Designing a nanobody against a thioredoxin domain

The starting design is a 118-residue nanobody whose three binding loops rest against a thioredoxin domain-containing protein from the fungal group leotiomyceta. The complexes here are computer models, and every binding outcome is predicted from them rather than measured.

The target, possibly one domain of the full protein: MPLKQATLPSDELAKSLVEQAASTQEPQYLVVYASLVRGKSWCPDCQDAEPFVNKKFAGKDAQLIYAGSVSEWRNPSNQWRQEPFNVTNLPTIIKVTSNGKWHKLVESDVYNQKKLDAFVN

The starting nanobody: EVQLVESGGGLVQPGRSLTLSCAASGFLSSKTLIGWYRQAPGKQRELVAAIVYFLESYADSVKGRFTISRDNAKNSIYLQMNSLRPEDTALYYCARIDGSNVDGPPVWGQGTQVTVSS

Predicted structure:
Amino acid sequence: MPLKQATLPSDELAKSLVEQAASTQEPQYLVVYASLVRGKSWCPDCQDAEPFVNKKFAGKDAQLIYAGSVSEWRNPSNQWRQEPFNVTNLPTIIKVTSNGKWHKLVESDVYNQKKLDAFVN
Amino acid sequence: EVQLVESGGGLVQPGRSLTLSCAASGFLSSKTLIGWYRQAPGKQRELVAAIVYFLESYADSVKGRFTISRDNAKNSIYLQMNSLRPEDTALYYCARIDGSNVDGPPVWGQGTQVTVSS
Repeated sequence: MPLKQATLPSDELAKSLVEQAASTQEPQYLVVYASLVRGKSWCPDCQDAEPFVNKKFAGKDAQLIYAGSVSEWRNPSNQWRQEPFNVTNLPTIIKVTSNGKWHKLVESDVYNQKKLDAFVN
Repeated sequence: EVQLVESGGGLVQPGRSLTLSCAASGFLSSKTLIGWYRQAPGKQRELVAAIVYFLESYADSVKGRFTISRDNAKNSIYLQMNSLRPEDTALYYCARIDGSNVDGPPVWGQGTQVTVSS
């Protein structure tokens, strides 16, 4: 079951993740992938991560971001590379905890079942 | 370790075509992101085209004129440049990019000069 793509602008999304984590007392998750080109990811690690992520978040709330084409992602001004996201690797799962801290699981760790299970409650 | 060697540059008239080649000497899986960059005098190096598997990406300035392609059997990447213009004049570099990790340095070739002039 695919994740739902986030619809808020990056600054509002960041605020919402922090606020929801605090109000619900549950971690909030954001999955960051490379954008699709003709329906397929240009990021092989993202392709490998999809079945692991989809299974792990079945029945859990998580949002999805497509971070851009190759050129958009490698542009230093890319919004997902800026504070507070600071994403430098794809794929990335961001966890925002109820105390407002941001944690990341990145690249091949996302499709390492043991690390994924430890990262997502 | 992958080494990259570009070839095929030269002097061409506007409107003509040129094919650049990038030969890799080492393991180059289909998952490896390879890009062509160019650097004109006094300008920053810019990504022109990139390919992973057979998924292509292009800068707006070259869409419809340039085509990147991959021959896994020859361990080579090509840039077909059509309808060349004087502003395409630059040193062209092939690069292996860690596309998913922006902190990873590219592996650069030495570059091949393309000059488009009457």

Numbering runs sequentially along each chain, with no antibody scheme. In CDR1, Lys31 lies against target Pro44. In CDR2, Val52, Tyr53 and Leu55 cover the target's Lys40, Trp42, Pro44 and Gln47, while Ser57 touches target Val70. CDR3 hydrogen-bonds to the target's Trp73, Arg74, Thr88, Asn89 and Leu90. Each design is compared with the baseline, meaning the best design so far.

Q: What does p.Val52Lys + p.Glu56Arg + p.Asn101Leu do to the interaction?

A: It greatly loosens the predicted interaction. In the baseline, Val52 rests on target Trp42, Asn101 hydrogen-bonds to target Asn89, and Glu56 has no regular partner. Leucine cannot make a side-chain hydrogen bond, but without a reliable pose the cause stays open.

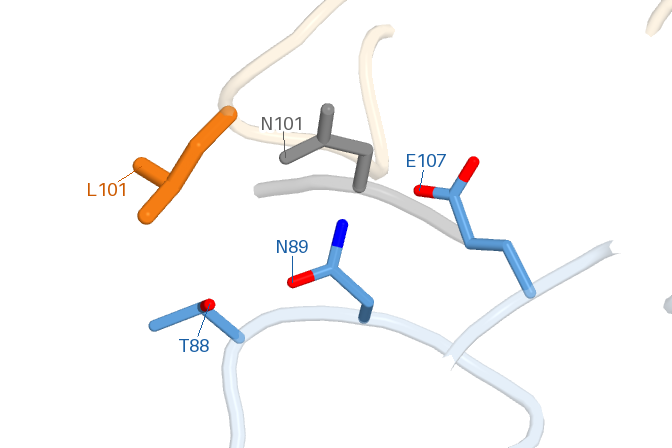
The p.Asn101Leu replacement, overlaid on the earlier pose near target Thr88 and Asn89, with the old side chain gray, the new orange and target residues blue. Each close-up shows one of several predicted models, with close polar atoms joined by dashes; the text counts only contacts that most of the models share.

Q: Is p.Lys31Arg worse at binding than the baseline?

A: No, they are predicted to be comparable. Arginine keeps the contact with target Pro44 and adds salt bridges to target Asp45 and Asp48. These attractive contacts bring no clear gain, so the baseline stays.

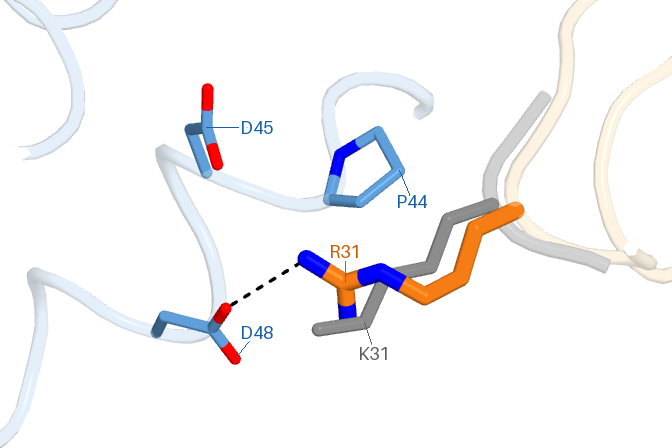
The p.Lys31Arg replacement beside target Pro44, Asp45 and Asp48.

Q: Does p.Leu55His + p.Glu56Asp + p.Val102Leu damage binding?

A: It does; predicted binding suffers. Leu55 normally leans on target Lys40 and Trp42, and Val102 nestles among target Trp73, Arg81 and Thr88. Changing their polarity or shape may spoil the fit, though the new arrangement is uncertain.

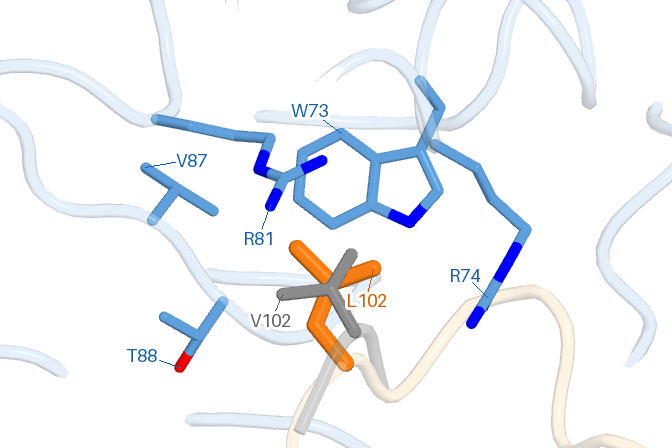
The p.Val102Leu replacement among target Trp73, Arg81 and Thr88.

Q: Briefly, how does p.Glu56Arg + p.Ser100Asp + p.Asp103Leu affect binding?

A: It severely impairs modelled binding, leaving no dependable pose. Ser100 fits against target Leu90 and hydrogen-bonds to its backbone, a setting that may suit a charged aspartate poorly. Asp103 only grazes target Thr88.

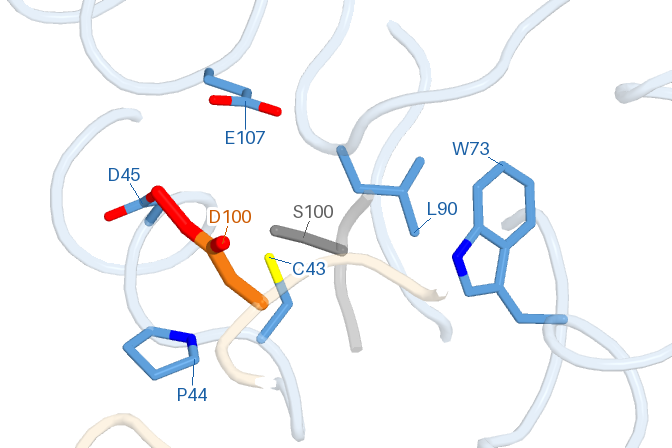
The p.Ser100Asp replacement near target Asp45, Leu90 and Glu107.

Q: Is p.Val102Ile affinity-enhancing, affinity-reducing or affinity-neutral?

A: Affinity-neutral, by prediction, and it is not kept. Isoleucine preserves valine's packing against target Trp73, Arg81 and Thr88 and its backbone hydrogen bond to that threonine, plausibly because both are nonpolar and branch near the backbone.

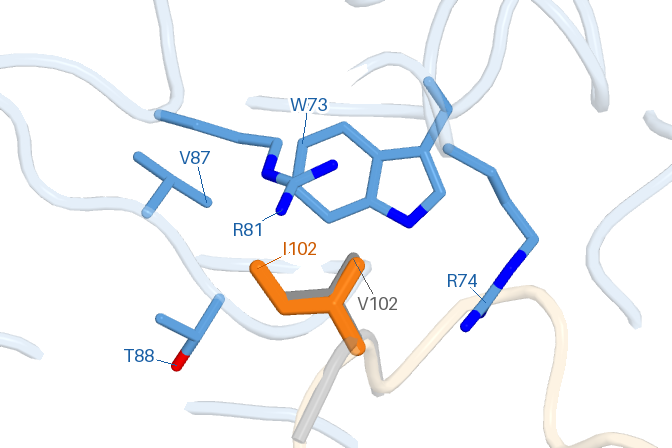
The p.Val102Ile replacement among target Trp73, Arg81 and Thr88.

Q: Is p.Asp103Leu going to bind the target worse?

A: Yes, far worse in the prediction, with no trustworthy placement. Asp103's faint contact with target Thr88 does not explain this; perhaps it supports the shape of CDR3. This replacement could account for the earlier loss involving Ser100.

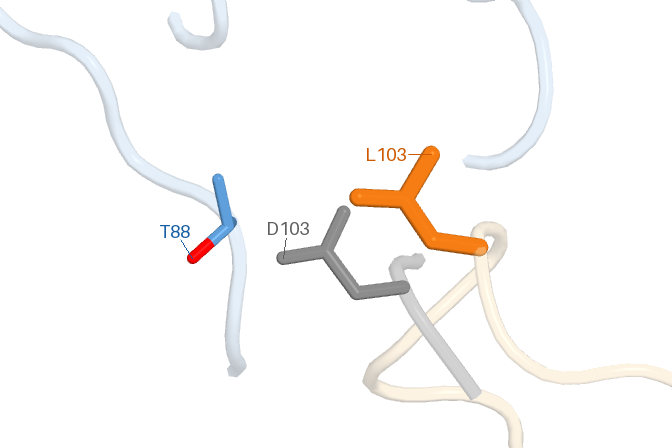
The p.Asp103Leu replacement beside target Thr88.

Q: What happens to the interaction with p.Gly99Leu + p.Val102Tyr?

A: It is predicted to loosen sharply. Gly99's backbone hydrogen-bonds to target Trp73, which Val102 also touches. Both replacements add bulk there, so crowding is plausible, although the model settles on no clear pose.

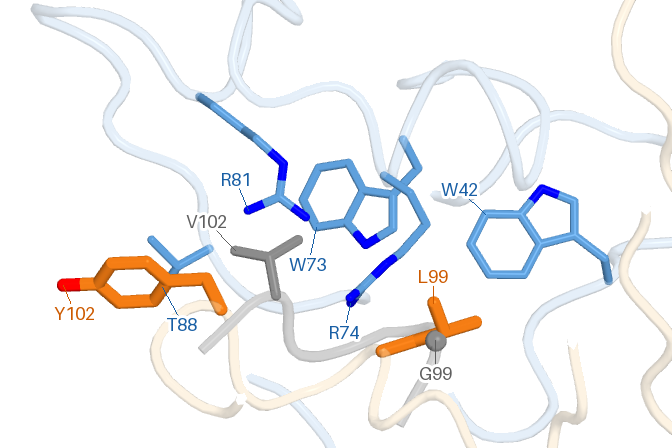
The p.Gly99Leu + p.Val102Tyr replacements near target Trp73, Arg74 and Arg81.

Q: Is p.Leu55Asn + p.Gly99Tyr a worse binder than the baseline?

A: Yes, it is expected to be much worse, and its position is unresolved. Asparagine offers target Trp42 less nonpolar surface than Leu55 does, and tyrosine may not fit where glycine approaches target Trp73.

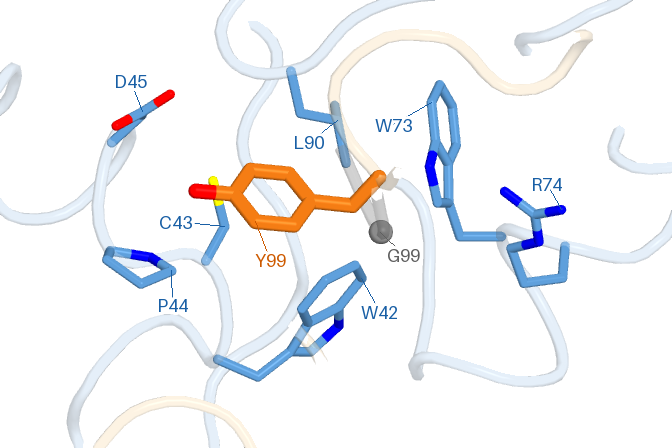
The p.Gly99Tyr replacement near target Trp42, Trp73 and Arg74.

Q: Does p.Val102Glu harm binding?

A: It does; computed binding suffers badly, and no convincing complex forms. Glutamate could in principle pair with target Arg81, but valine's nonpolar packing against target Trp73 and its neighbours appears to matter more.

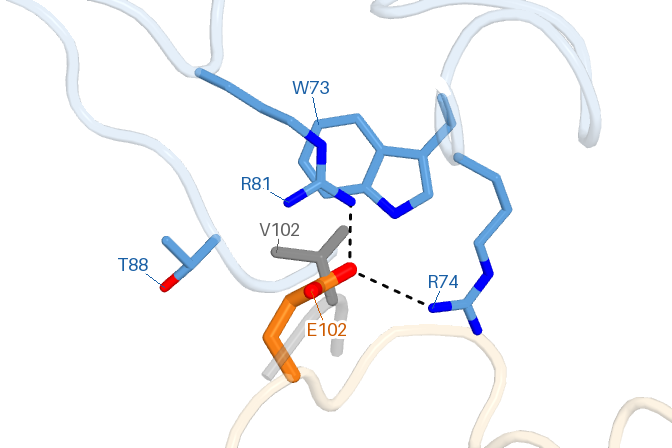
The p.Val102Glu replacement among target Trp73, Arg74 and Arg81.

Q: In short, what does p.Tyr53Phe + p.Leu55Phe mean for binding?

A: It impairs predicted binding. Both original residues touch target Lys40; one loses a hydroxyl and the other gains a ring. With the new contacts unknown, neither can be singled out.

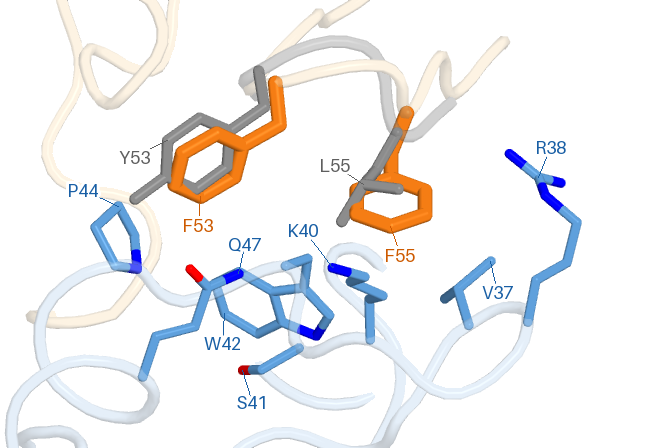
The p.Tyr53Phe + p.Leu55Phe replacements near target Lys40, Trp42 and Pro44.

Q: Does p.Tyr53Leu + p.Ser57Asp + p.Val102Phe enhance, reduce or preserve affinity?

A: It reduces predicted affinity. The design removes a ring beside target Pro44, adds charge near target Val70 and adds bulk beside target Trp73. Its pose is too uncertain to separate these effects.

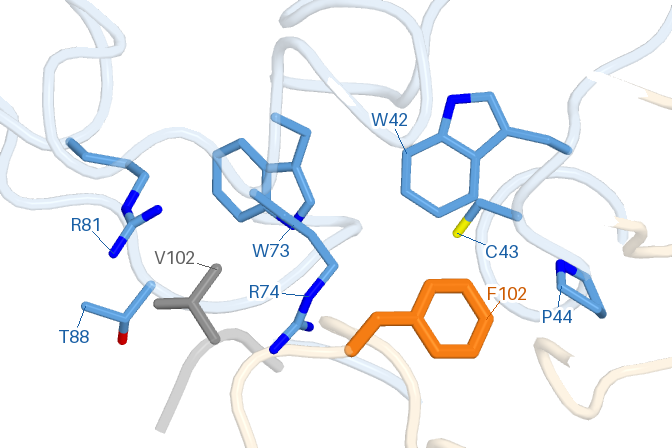
The p.Val102Phe replacement, overlaid on the earlier pose near target Trp73 and Arg81.

Q: Will p.Lys31Arg + p.Tyr53Phe bind worse?

A: No, it is predicted to bind better, and becomes the baseline. Arg31 adds a salt bridge to target Asp48. Phe53 keeps target Pro44 and Gln47 but releases target Lys40, while neighbouring Phe54 gains a backbone hydrogen bond to target Arg38. Since Arg31 alone is neutral, the gain probably comes from Phe53 or the pairing.

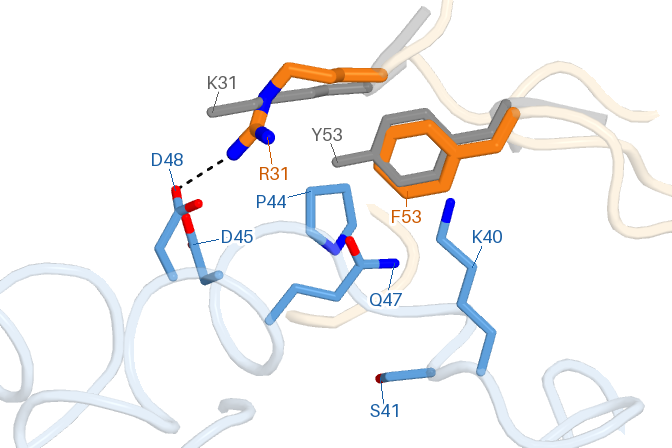
The p.Lys31Arg + p.Tyr53Phe replacements near target Pro44, Gln47 and Asp48.

Q: What does p.Ala50Arg + p.Val52Ile + p.Val102Leu do to the interaction?

A: It loosens the modelled interaction drastically. Ala50 skims target Val70, Val52 meets target Trp42 and Pro44, and Val102 meets target Trp73. All three grow, suggesting crowding, but no reliable structure confirms it.

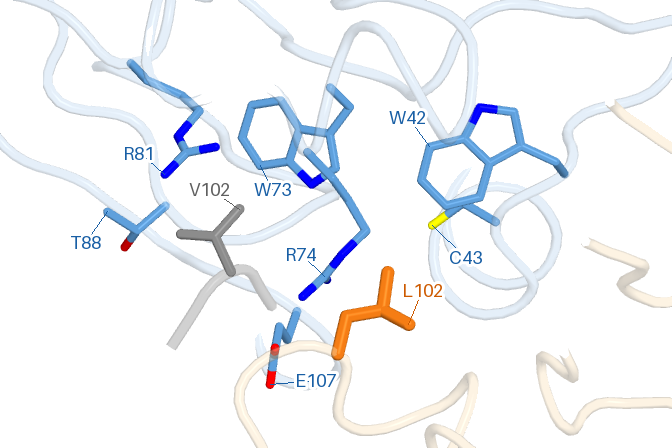
The p.Val102Leu replacement, overlaid on the earlier pose near target Trp73 and Thr88.

Q: Is p.Arg31Lys + p.Val52Trp + p.Ser57Asn worse at binding than the baseline?

A: Yes, far worse by prediction, with no settled pose. It removes the arginine paired with target Asp48, alters the contact with target Val70, and puts a possibly oversized ring beside target Trp42.

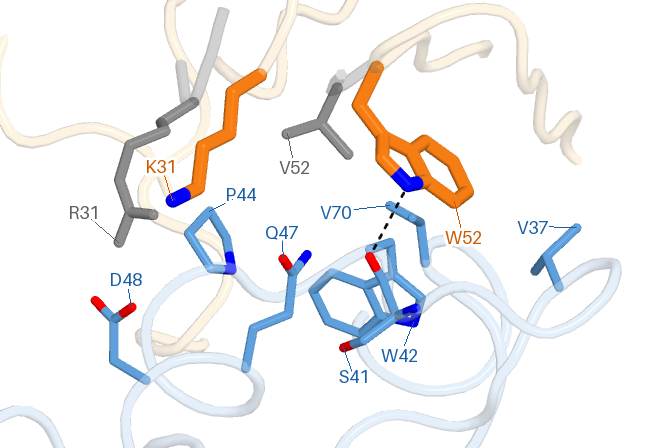
The p.Arg31Lys + p.Val52Trp replacements near target Trp42, Pro44 and Asp48.

Q: Does p.Ala50Arg alone damage binding?

A: It does; predicted binding suffers heavily, and the nanobody cannot be placed reliably. A long, charged arginine probably lacks room where alanine just reaches target Val70. This could explain the loss in the earlier design containing it.

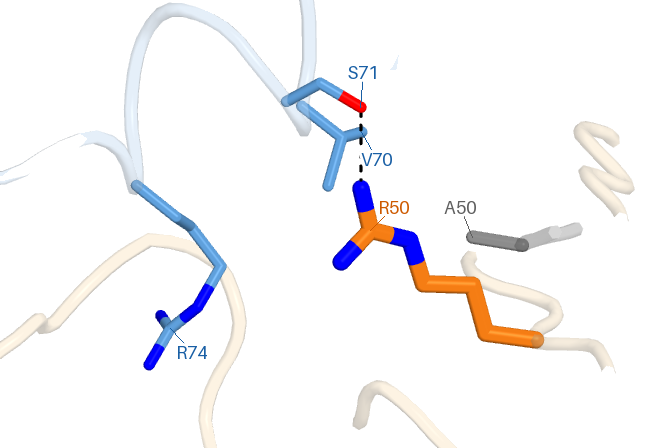
The p.Ala50Arg replacement near target Val70, Ser71 and Arg74.

Q: Briefly, how does p.Ser57Asp affect binding?

A: It improves predicted binding and joins the baseline. Aspartate retains serine's contact with target Val70 and adds hydrogen bonds to target Ser69 and Ser71, including the latter's backbone. Carboxylates suit the exposed hydrogen-bond donors at the start of a helix, a likely reason for the gain. Its companions probably caused the earlier loss with this replacement.

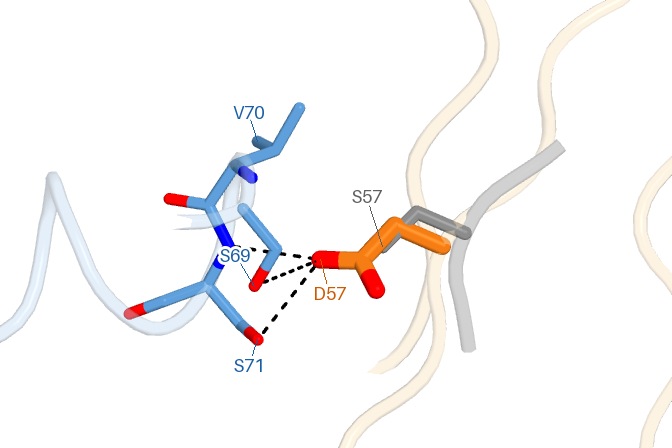
The p.Ser57Asp replacement beside target Ser69, Val70 and Ser71.

Q: On this baseline, is p.Asp103Leu affinity-enhancing, affinity-reducing or affinity-neutral?

A: Strongly affinity-reducing in the model. The residue trades a glancing contact with target Thr88 for one with target Arg74. Despite some new packing elsewhere, Gly99 loses a hydrogen bond to target Arg74, Ser100 its packing on target Leu90, and Leu55 its contact with target Trp42. That fits an indirect, loop-shaping role for Asp103.

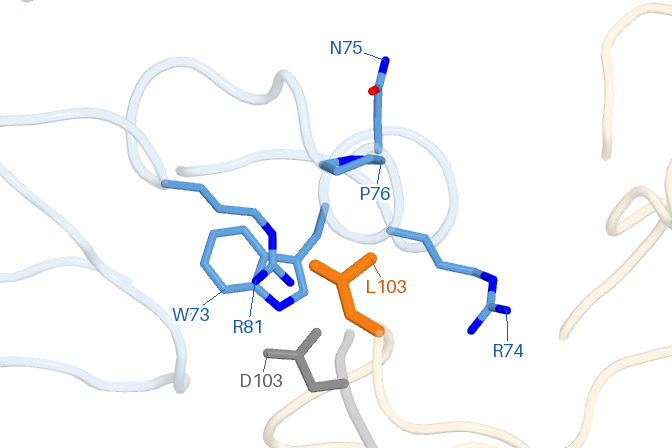
The p.Asp103Leu replacement near target Trp73 and Arg74, with the old binder overlaid on the new pose.

Q: Is p.Val52Trp + p.Phe53Leu + p.Gly99Ile going to bind worse?

A: Yes, far worse in the prediction. The design enlarges Val52 beside target Trp42, removes the ring against target Pro44, and replaces the glycine bonded to target Trp73 and Arg74. Poor fit is plausible, though the resulting geometry is unclear.

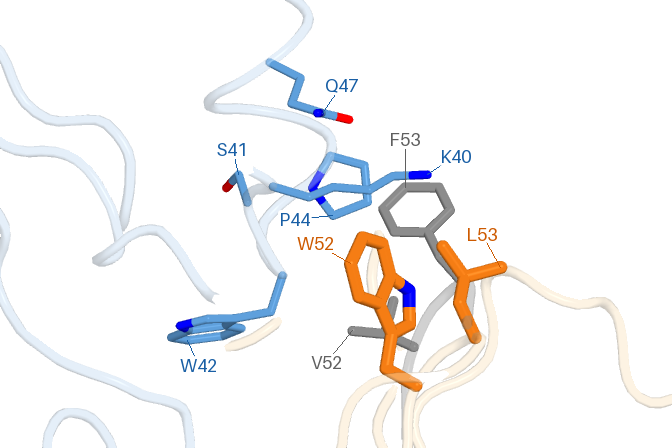
The p.Val52Trp + p.Phe53Leu replacements near target Trp42, Pro44 and Gln47.

Q: What does p.Ile34Val + p.Asp98Pro + p.Pro106Tyr do to the interaction?

A: It tightens the predicted interaction, and all three are kept. Asp98 has a backbone hydrogen bond to target Arg74 but sits near the like-charged target Glu107; proline removes that charge and rests against the arginine. Tyr106, where proline had no steady partner, hydrogen-bonds to the same arginine, as does the Asn101 backbone. Position 34 still lacks a regular contact. Some interactions disappear, including Gly99's bond to target Trp73, and no single replacement can take the credit.

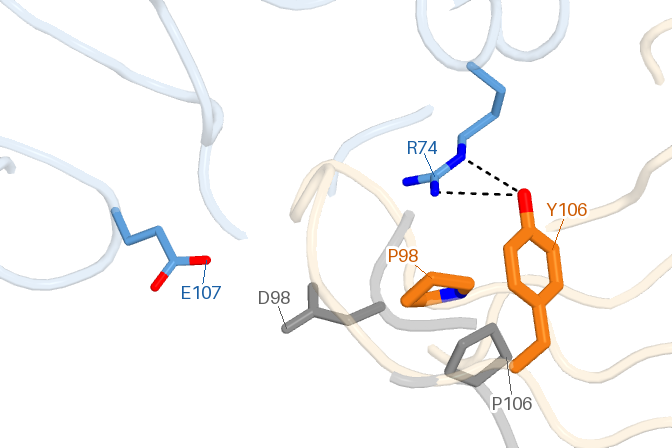
The p.Asp98Pro + p.Pro106Tyr replacements near target Arg74 and Glu107.

The best design overall carries p.Lys31Arg + p.Ile34Val + p.Tyr53Phe + p.Ser57Asp + p.Asp98Pro + p.Pro106Tyr. It has a confidently modelled interface and is predicted to bind far better than the start.

Its sequence: EVQLVESGGGLVQPGRSLTLSCAASGFLSSRTLVGWYRQAPGKQRELVAAIVFFLEDYADSVKGRFTISRDNAKNSIYLQMNSLRPEDTALYYCARIPGSNVDGPYVWGQGTQVTVSS

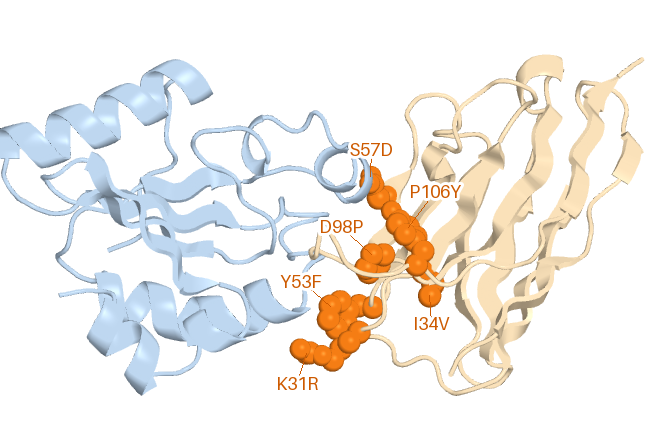
The final complex, with the target pale blue, the binder pale orange and side chains that differ from the start as orange spheres.

For this target, the predictions favor aspartate at binder position 57, hydrogen-bonding around target Ser71. They favor Arg31 together with Phe53 over the target's Pro44 to Asp48 stretch, and Pro98 with Tyr106 around target Arg74, tested only as a group with Val34. Position 102 suits a compact nonpolar residue, valine or isoleucine, against target Trp73.

They also favor keeping the binder's small Ala50, Val52 and Gly99, its Leu55, and its seemingly idle Asp103, although the evidence at 52, 55 and 99 comes only from combined replacements. The clearest things to avoid are arginine at 50, glutamate at 102 and leucine at 103, each enough on its own to weaken predicted binding greatly.